The starting design, a 77-residue minibinder, lay against a DUF416 domain-containing protein from Nostocales, using mainly its first and third helices.

Target: MPWNLYYSERNILEKELEQLSSLHRLAFAASICERFLPNYSAFAKENGLGNPMVLRNALDEAWLVVQGNSANAEKINKLIQNCKVLPPDEDHEETYKYEASMTCGVICYMLSACLEPTPQNVAQVAYMAEDIIFETIEVERDIANPGCSTNMTFDEMEKDAANHRFWIKEAAKQNLDFQKLEEVKTLDQKFIESFRKSCVDDGKSMIDLY

Starting binder: MSSEEKKKKYRKKRRIIRAEDLKLFLLLIEIMQDFLEAMKENGSSEEDIRKFEKALRKMMFRFDRARRYFMFFNLRP

Modelled complex:
Amino acid sequence: MPWNLYYSERNILEKELEQLSSLHRLAFAASICERFLPNYSAFAKENGLGNPMVLRNALDEAWLVVQGNSANAEKINKLIQNCKVLPPDEDHEETYKYEASMTCGVICYMLSACLEPTPQNVAQVAYMAEDIIFETIEVERDIANPGCSTNMTFDEMEKDAANHRFWIKEAAKQNLDFQKLEEVKTLDQKFIESFRKSCVDDGKSMIDLY
Amino acid sequence: MSSEEKKKKYRKKRRIIRAEDLKLFLLLIEIMQDFLEAMKENGSSEEDIRKFEKALRKMMFRFDRARRYFMFFNLRP
């Protein structure tokens, strides 16, 4: 694989994204968003609250930008504001509230990248997705062995996460997406439809929320 | 209770970070950086310096994750 999902590897991702056009970079990030969007749907379904259509509408706008439509700053900033109010109240104990809130952040970074699609801005989408995966693995570890993560170094935590199926699965998908984007010169409608469709996993997110 | 039900209960209790926590994390990192400099100036062993650097790296990682979230979401105490 051309890169790993480690915080220490972030310069590698940004350098690889430099090789892609602005629109190809946005497609890479939008594909991540599609894979993580079900986290919010799972939250909304489990708790009978929230508004998944706000995130869907925001991501659909991002796909229009990927297809070459102009990034309208007023519209995109409005979508960002709509997404910023979606996280549940921090004092509530709703199931999946952390994952849902982080997913709103993924979409906010996606929309920000549409306004200025530098490698650094686009990579923030991937970094936030990595945060979700890393936190999920940390939570699973602490459930199985209370106090375990407190006693681990960061290097140990990274190595443990690198062997976890969630990181392996997401890293493989990002690598596959990057290869597909390198091979295509123009992001035509047929390519985009196939590319988006490849993100669907029966309504399940990359951390198995549905 | 199944494994998935245990995970749902644990996730239900997770707190979203607060702005006060972010400021406290930054203060702690600054103190740790000052302490690391003092360790080097006072000739602490290479092993002790490396152990402290690893602890600082872990704290910086957690701060960076929190800061990324805080970019868009103002949390209330």

Helix 1 presented lysines and arginines to acidic target residues. Helix 3 ran from the target's F154 past D131 to Y109, and near its end the binder's F72 and F73 rested on a largely nonpolar patch. All structures and binding outcomes here are computed predictions, not measurements.

## F61L/F72Y

Binder F61 touched target Y7, F134 and F154, while F72 lay against I80, K84, C108 and Y109. Predicted binding by F61L/F72Y trailed that of the incumbent, the best design so far. Y72 added a hydrogen bond to target S112, but L61 kept only F154. Lost aromatic packing may be responsible, though neither mutation was tested alone.

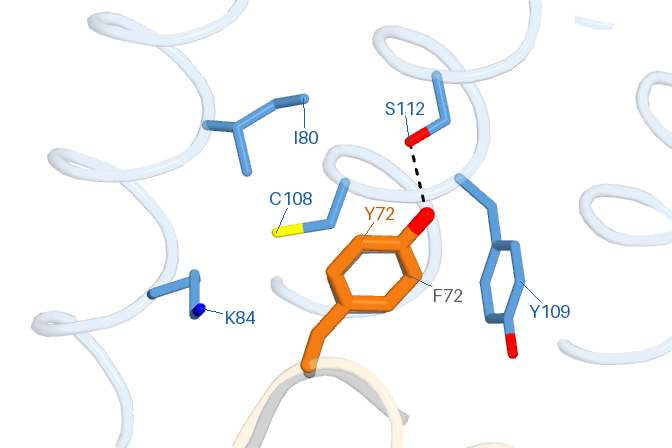
F72Y beside target I80, K84, C108, Y109 and S112, with the old side chain gray, the new one orange and target residues blue. In every panel, a dashed line is a polar contact in that particular model; the discussion ignores those that don't recur across predictions.

## K12V

In helix 1, K12 leaned on target E93 and T95. Swapping in valine left an equally good predicted binder. V12 made no lasting contact, suggesting that the lysine contributed little.

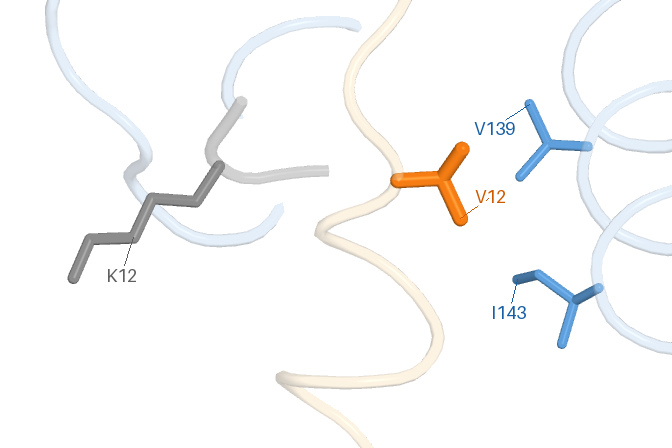
K12V, with the old binder overlaid on the new pose, and target V139 and I143.

## F61Y

This design changed only the ring facing target Y7, F134 and F154. Predicted affinity was higher, and F61Y became the incumbent. Y61 retained F134 and F154, while binder K8 gained a hydrogen bond to the backbone of target E93. The hydroxyl had no evident partner, so the contacts leave the gain largely unexplained.

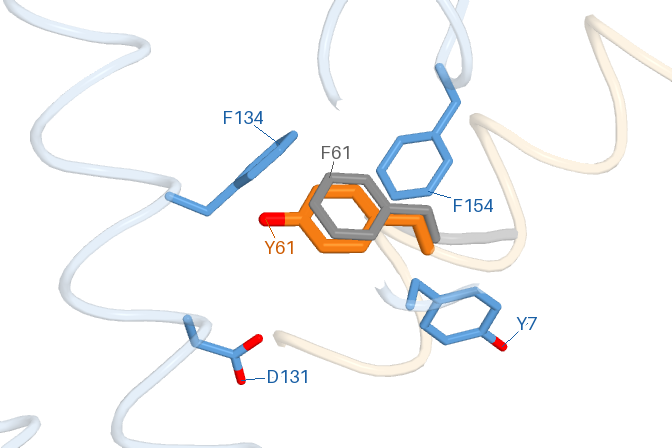
F61Y with target Y7, D131, F134 and F154.

## Y10M

Binder Y10 rested on target V139, D142 and I143, hydrogen bonding to D142. Y10M was modelled as worse than the incumbent. Methionine kept the nonpolar neighbors but lost D142, probably because it lacks tyrosine's hydrogen-bond donor.

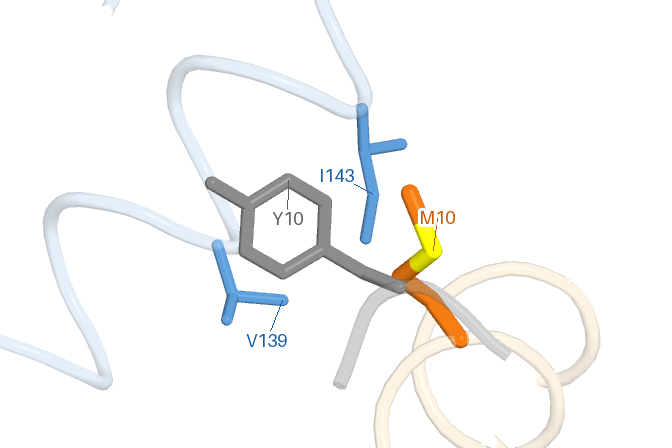
Y10M, with the old binder overlaid on the new pose, and target V139 and I143.

## R68Y

R68, in helix 3, lay along target Y109, Y127 and M128 and formed a salt bridge with D131, despite the nearby positive charge of target R10. Predicted binding by R68Y fell far behind the incumbent's. No reliable pose emerged, so any explanation is tentative, but a rigid ring may not fit where a flexible chain did.

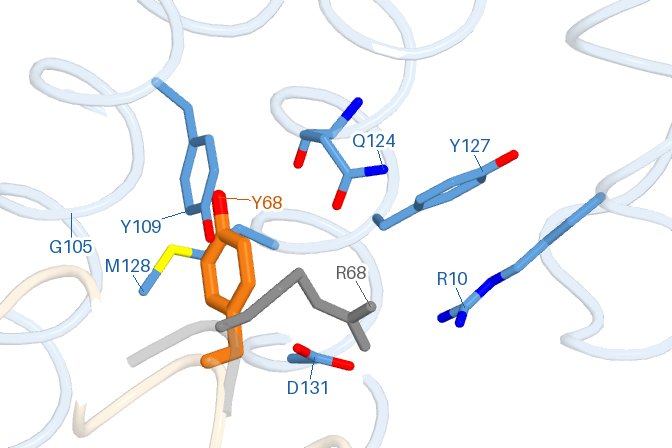
R68Y overlaid on the earlier pose, with target R10, Y109, Y127, M128 and D131.

## K54Q/M71K

Along helix 3, K54 touched target T153 and M71 touched Y109. Swapping in K54Q/M71K gave a stronger predicted binder, and both were carried forward. Q54 hydrogen bonded to target D155 and to the backbone of F154 and D155, while K71 stayed on Y109. Glutamine's amide, both donor and acceptor, plausibly helped, but the credit belongs to the pair.

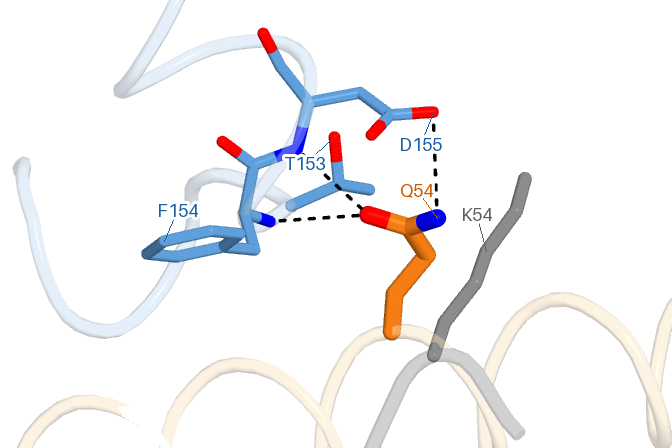
K54Q with target T153, F154 and D155.

## Y61W

Binder Y61 sat against target Y7, F134 and F154. With Y61W, computed affinity was similar, and tyrosine stayed. Tryptophan reached target M157 but lost Y7, apparently an even trade.

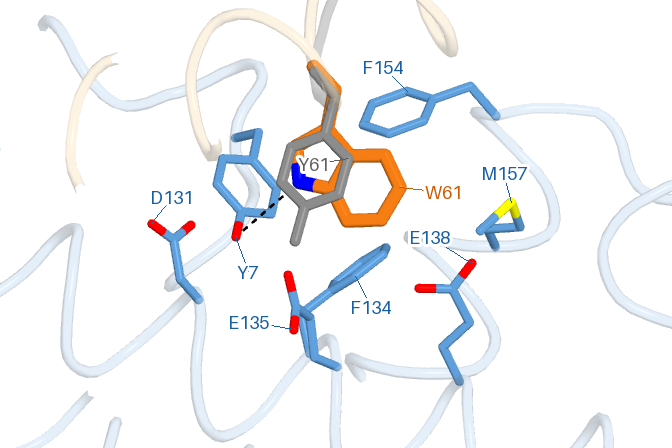
Y61W with target Y7, F134, F154 and M157.

## I16A

I16, in the loop after helix 1, had no persistent target contact in the incumbent. I16A was predicted to be equivalent and was not kept. Alanine made no contact either, consistent with a position outside the interface.

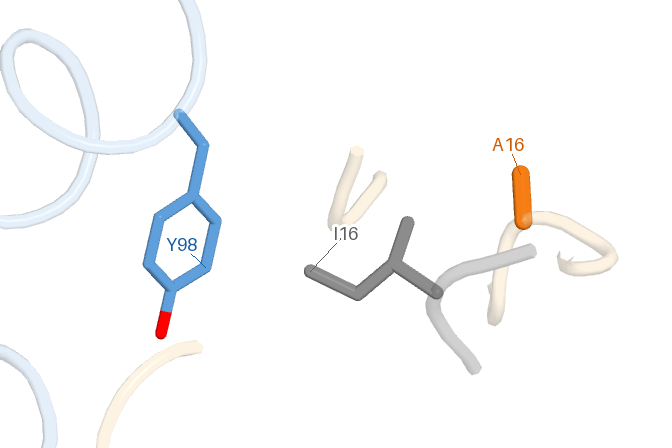
I16A with target Y98.

## R68G

This mutation removed the side chain that met target Y109, Q124, Y127, M128 and D131. Modelled binding by R68G trailed the incumbent's by a wide margin. The pose shifted, and G68 kept only a backbone hydrogen bond to Y109. Glycine offers no side-chain packing and favors helices poorly, either of which could have unsettled this segment.

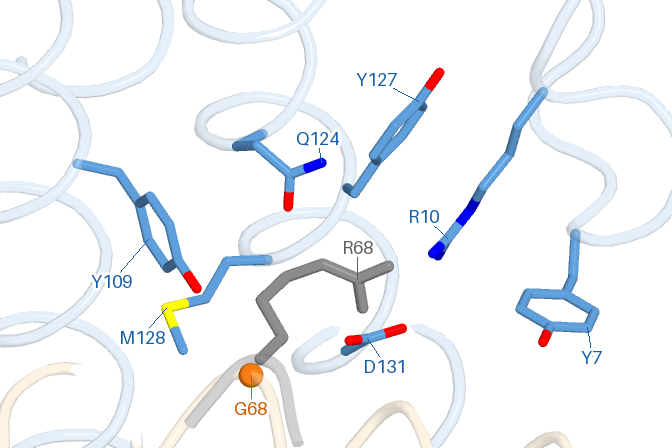
R68G with target Y109, Q124, Y127, M128 and D131.

## R68W/F72M

R68 bridged to target D131, and F72, a turn away, covered I80, K84, C108 and Y109. Swapping in R68W/F72M left a far weaker predicted binder. The pose moved: W68 touched only Y109 and Q124, and M72 gained G105 but lost I80 and K84. Bulk at 68 is a suspect, given the tyrosine result, though F72M may share the blame.

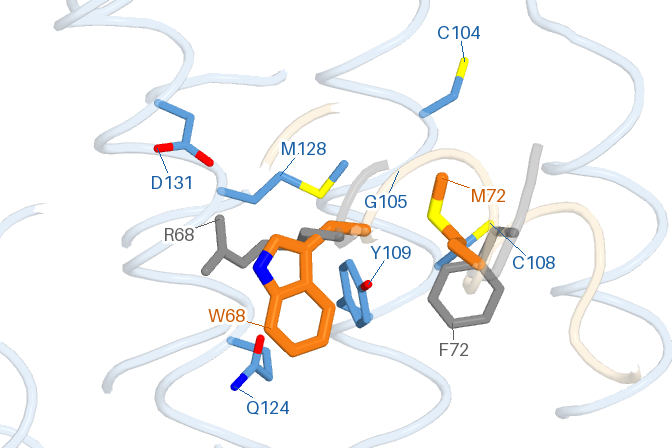
R68W/F72M with target G105, C108, Y109, Q124 and D131.

## K58N

K58, in helix 3, hydrogen bonded to the backbone of target S149, T150 and M152 and touched F154 and M157. Predicted affinity for K58N was similar, and lysine stayed. The shorter asparagine retained only F154, so those hydrogen bonds may have been worth little more than the bonds to water they replaced.

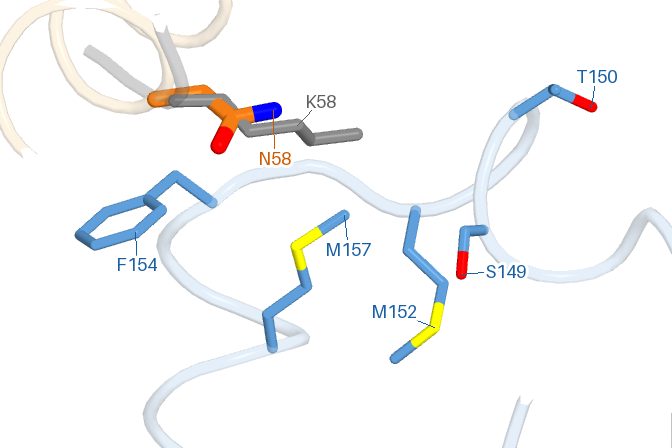
K58N with target S149, T150, M152, F154 and M157.

## R14H

In the loop after helix 1, R14 now formed a salt bridge with target E138. R14H was modelled as better and became the incumbent. H14 had no stable target contact, while binder K7 picked up V139 and K58 picked up T153. Neighboring segments may have settled more comfortably, but the contacts give no clear reason.

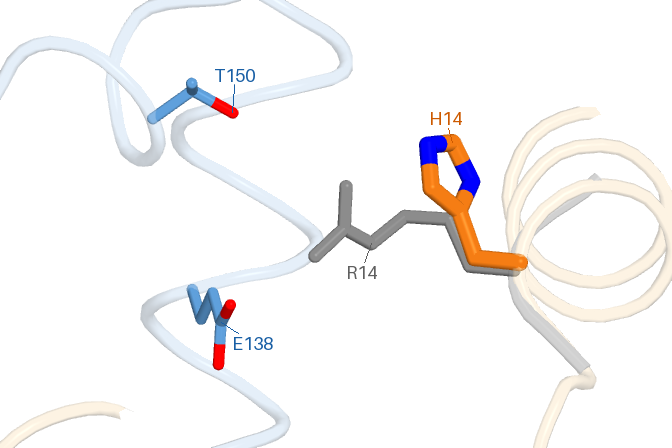
R14H with target E138 and T150.

## I16A with H14

I16, still clear of the target, was again changed to alanine. Predicted binding surpassed the incumbent's, and I16A was kept. A16 touched no target residue, but binder K12 formed a salt bridge with E93, R76 reached E90 and P77 reached M102. The effect was presumably indirect and may have depended on H14.

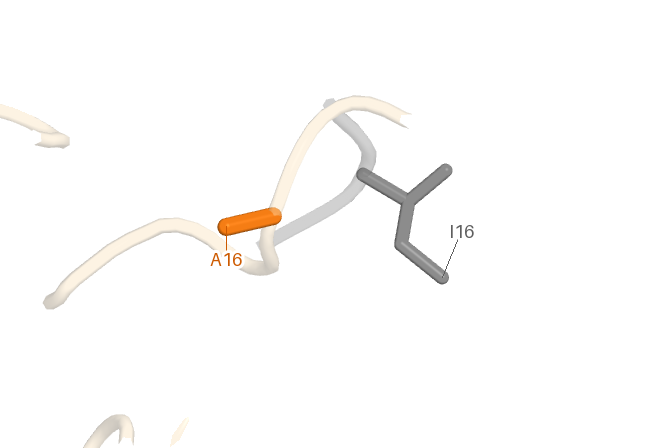
I16A, with no target residue near enough to draw.

## R18K

R18, another loop residue, made no regular contact with the target. Swapping in lysine gave an equally good predicted binder, so arginine stayed. K18 also remained off the interface, and preserving the charge probably left little to change.

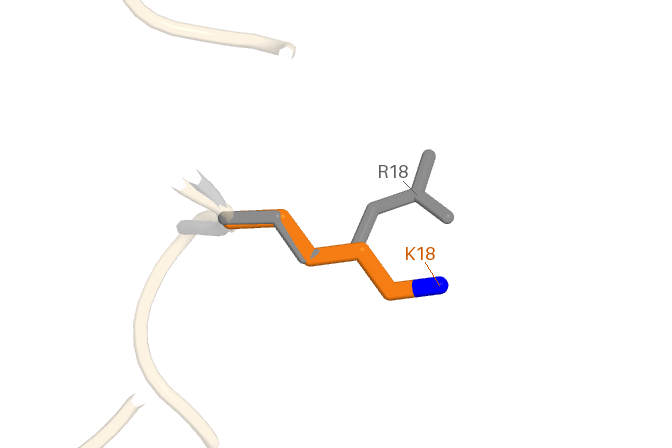
R18K, with no target residue within drawing range.

## R65Y

R65, in helix 3, lay against target M102, D131 and E135. Computed affinity for R65Y was lower. Tyrosine kept those neighbors and added a hydrogen bond to target Y98, while binder R76 and P77 lost their contacts with E90 and M102. This acidic spot probably favors a positive charge over a neutral ring.

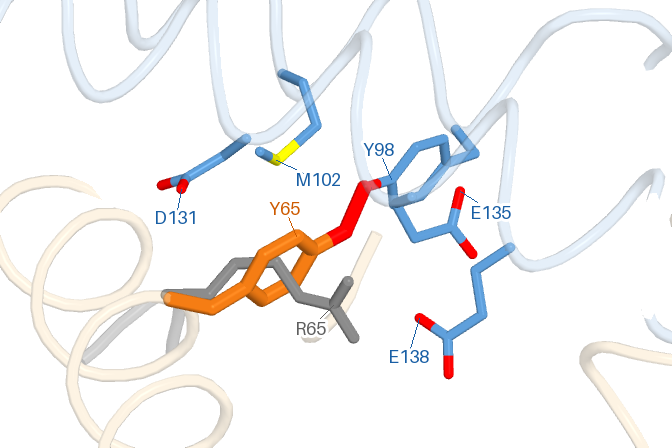
R65Y with target Y98, M102, D131, E135 and E138.

## R18K/K51R

Neither loop residue R18 nor helix 3's K51 consistently touched the target. R18K/K51R was predicted to be equivalent and was not adopted. Both replacements kept their charge and stayed out of contact, which likely explains the result.

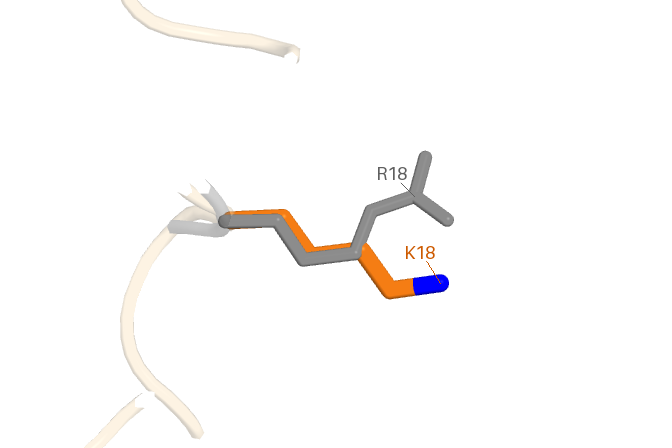
R18K, with no target residue close enough to show.

## R68A

R68 still engaged target Y109, Q124, Y127, M128 and D131. Predicted binding by R68A resembled the incumbent's, and arginine stayed. A68 kept the backbone hydrogen bond and packing with Y109, while binder D64 gained a hydrogen bond to target Y7. The D131 salt bridge was therefore dispensable in this design. The earlier losses at 68 more likely reflected ring bulk or glycine's flexibility, although they arose on earlier incumbents.

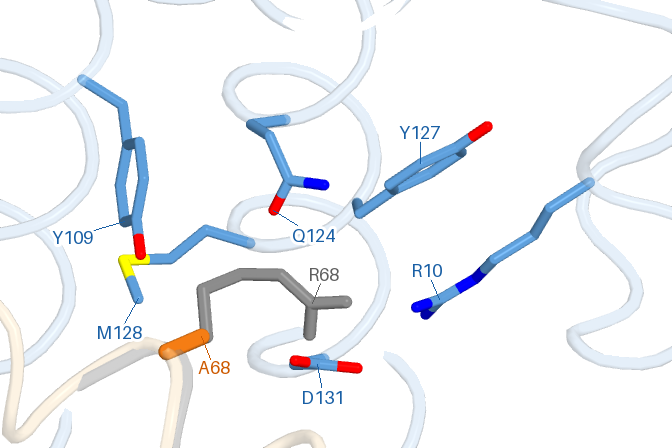
R68A with target R10, Y109, Q124, Y127, M128 and D131.

## The resulting binder

The best design carried R14H/I16A/K54Q/F61Y/M71K. Its predicted binding was far better than the start's, with a confidently modelled interface.

Final binder: MSSEEKKKKYRKKHRAIRAEDLKLFLLLIEIMQDFLEAMKENGSSEEDIRKFEQALRKMMYRFDRARRYFKFFNLRP

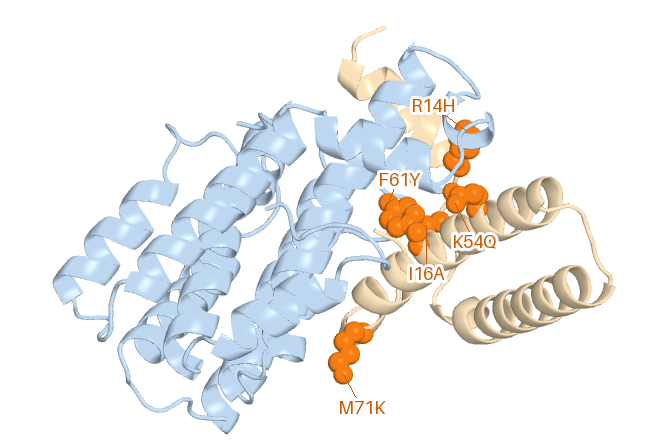
The final complex, with the target pale blue, the binder pale orange and the side chains changed from the start as orange spheres.

## What the target wants

The predictions favored a binder whose helix 3 carried most of the interface. Position 61 suited tyrosine or tryptophan against target F134 and F154. Position 65 preferred arginine to tyrosine beside target D131 and E135. Position 68 accepted arginine or alanine, both good helix formers. Glutamine at 54, bonding near target D155, was favored together with lysine at 71. Binder F72 and F73 covered the patch around target I80, K84 and C108, though neither was varied alone.

In helix 1, the predictions favored tyrosine at 10, able both to pack and to hydrogen bond to target D142. The following loop did better with histidine at 14 and then alanine at 16, even without direct contacts, while positions 12, 18, 51 and 58 tolerated the changes tried.

The modelled results argued against glycine or aromatic rings at 68, methionine at 10, tyrosine at 65 and the F61L/F72Y pair. They also cautioned against judging by polar contacts alone, since a salt bridge could vanish at no predicted cost and a new hydrogen bond could accompany a loss.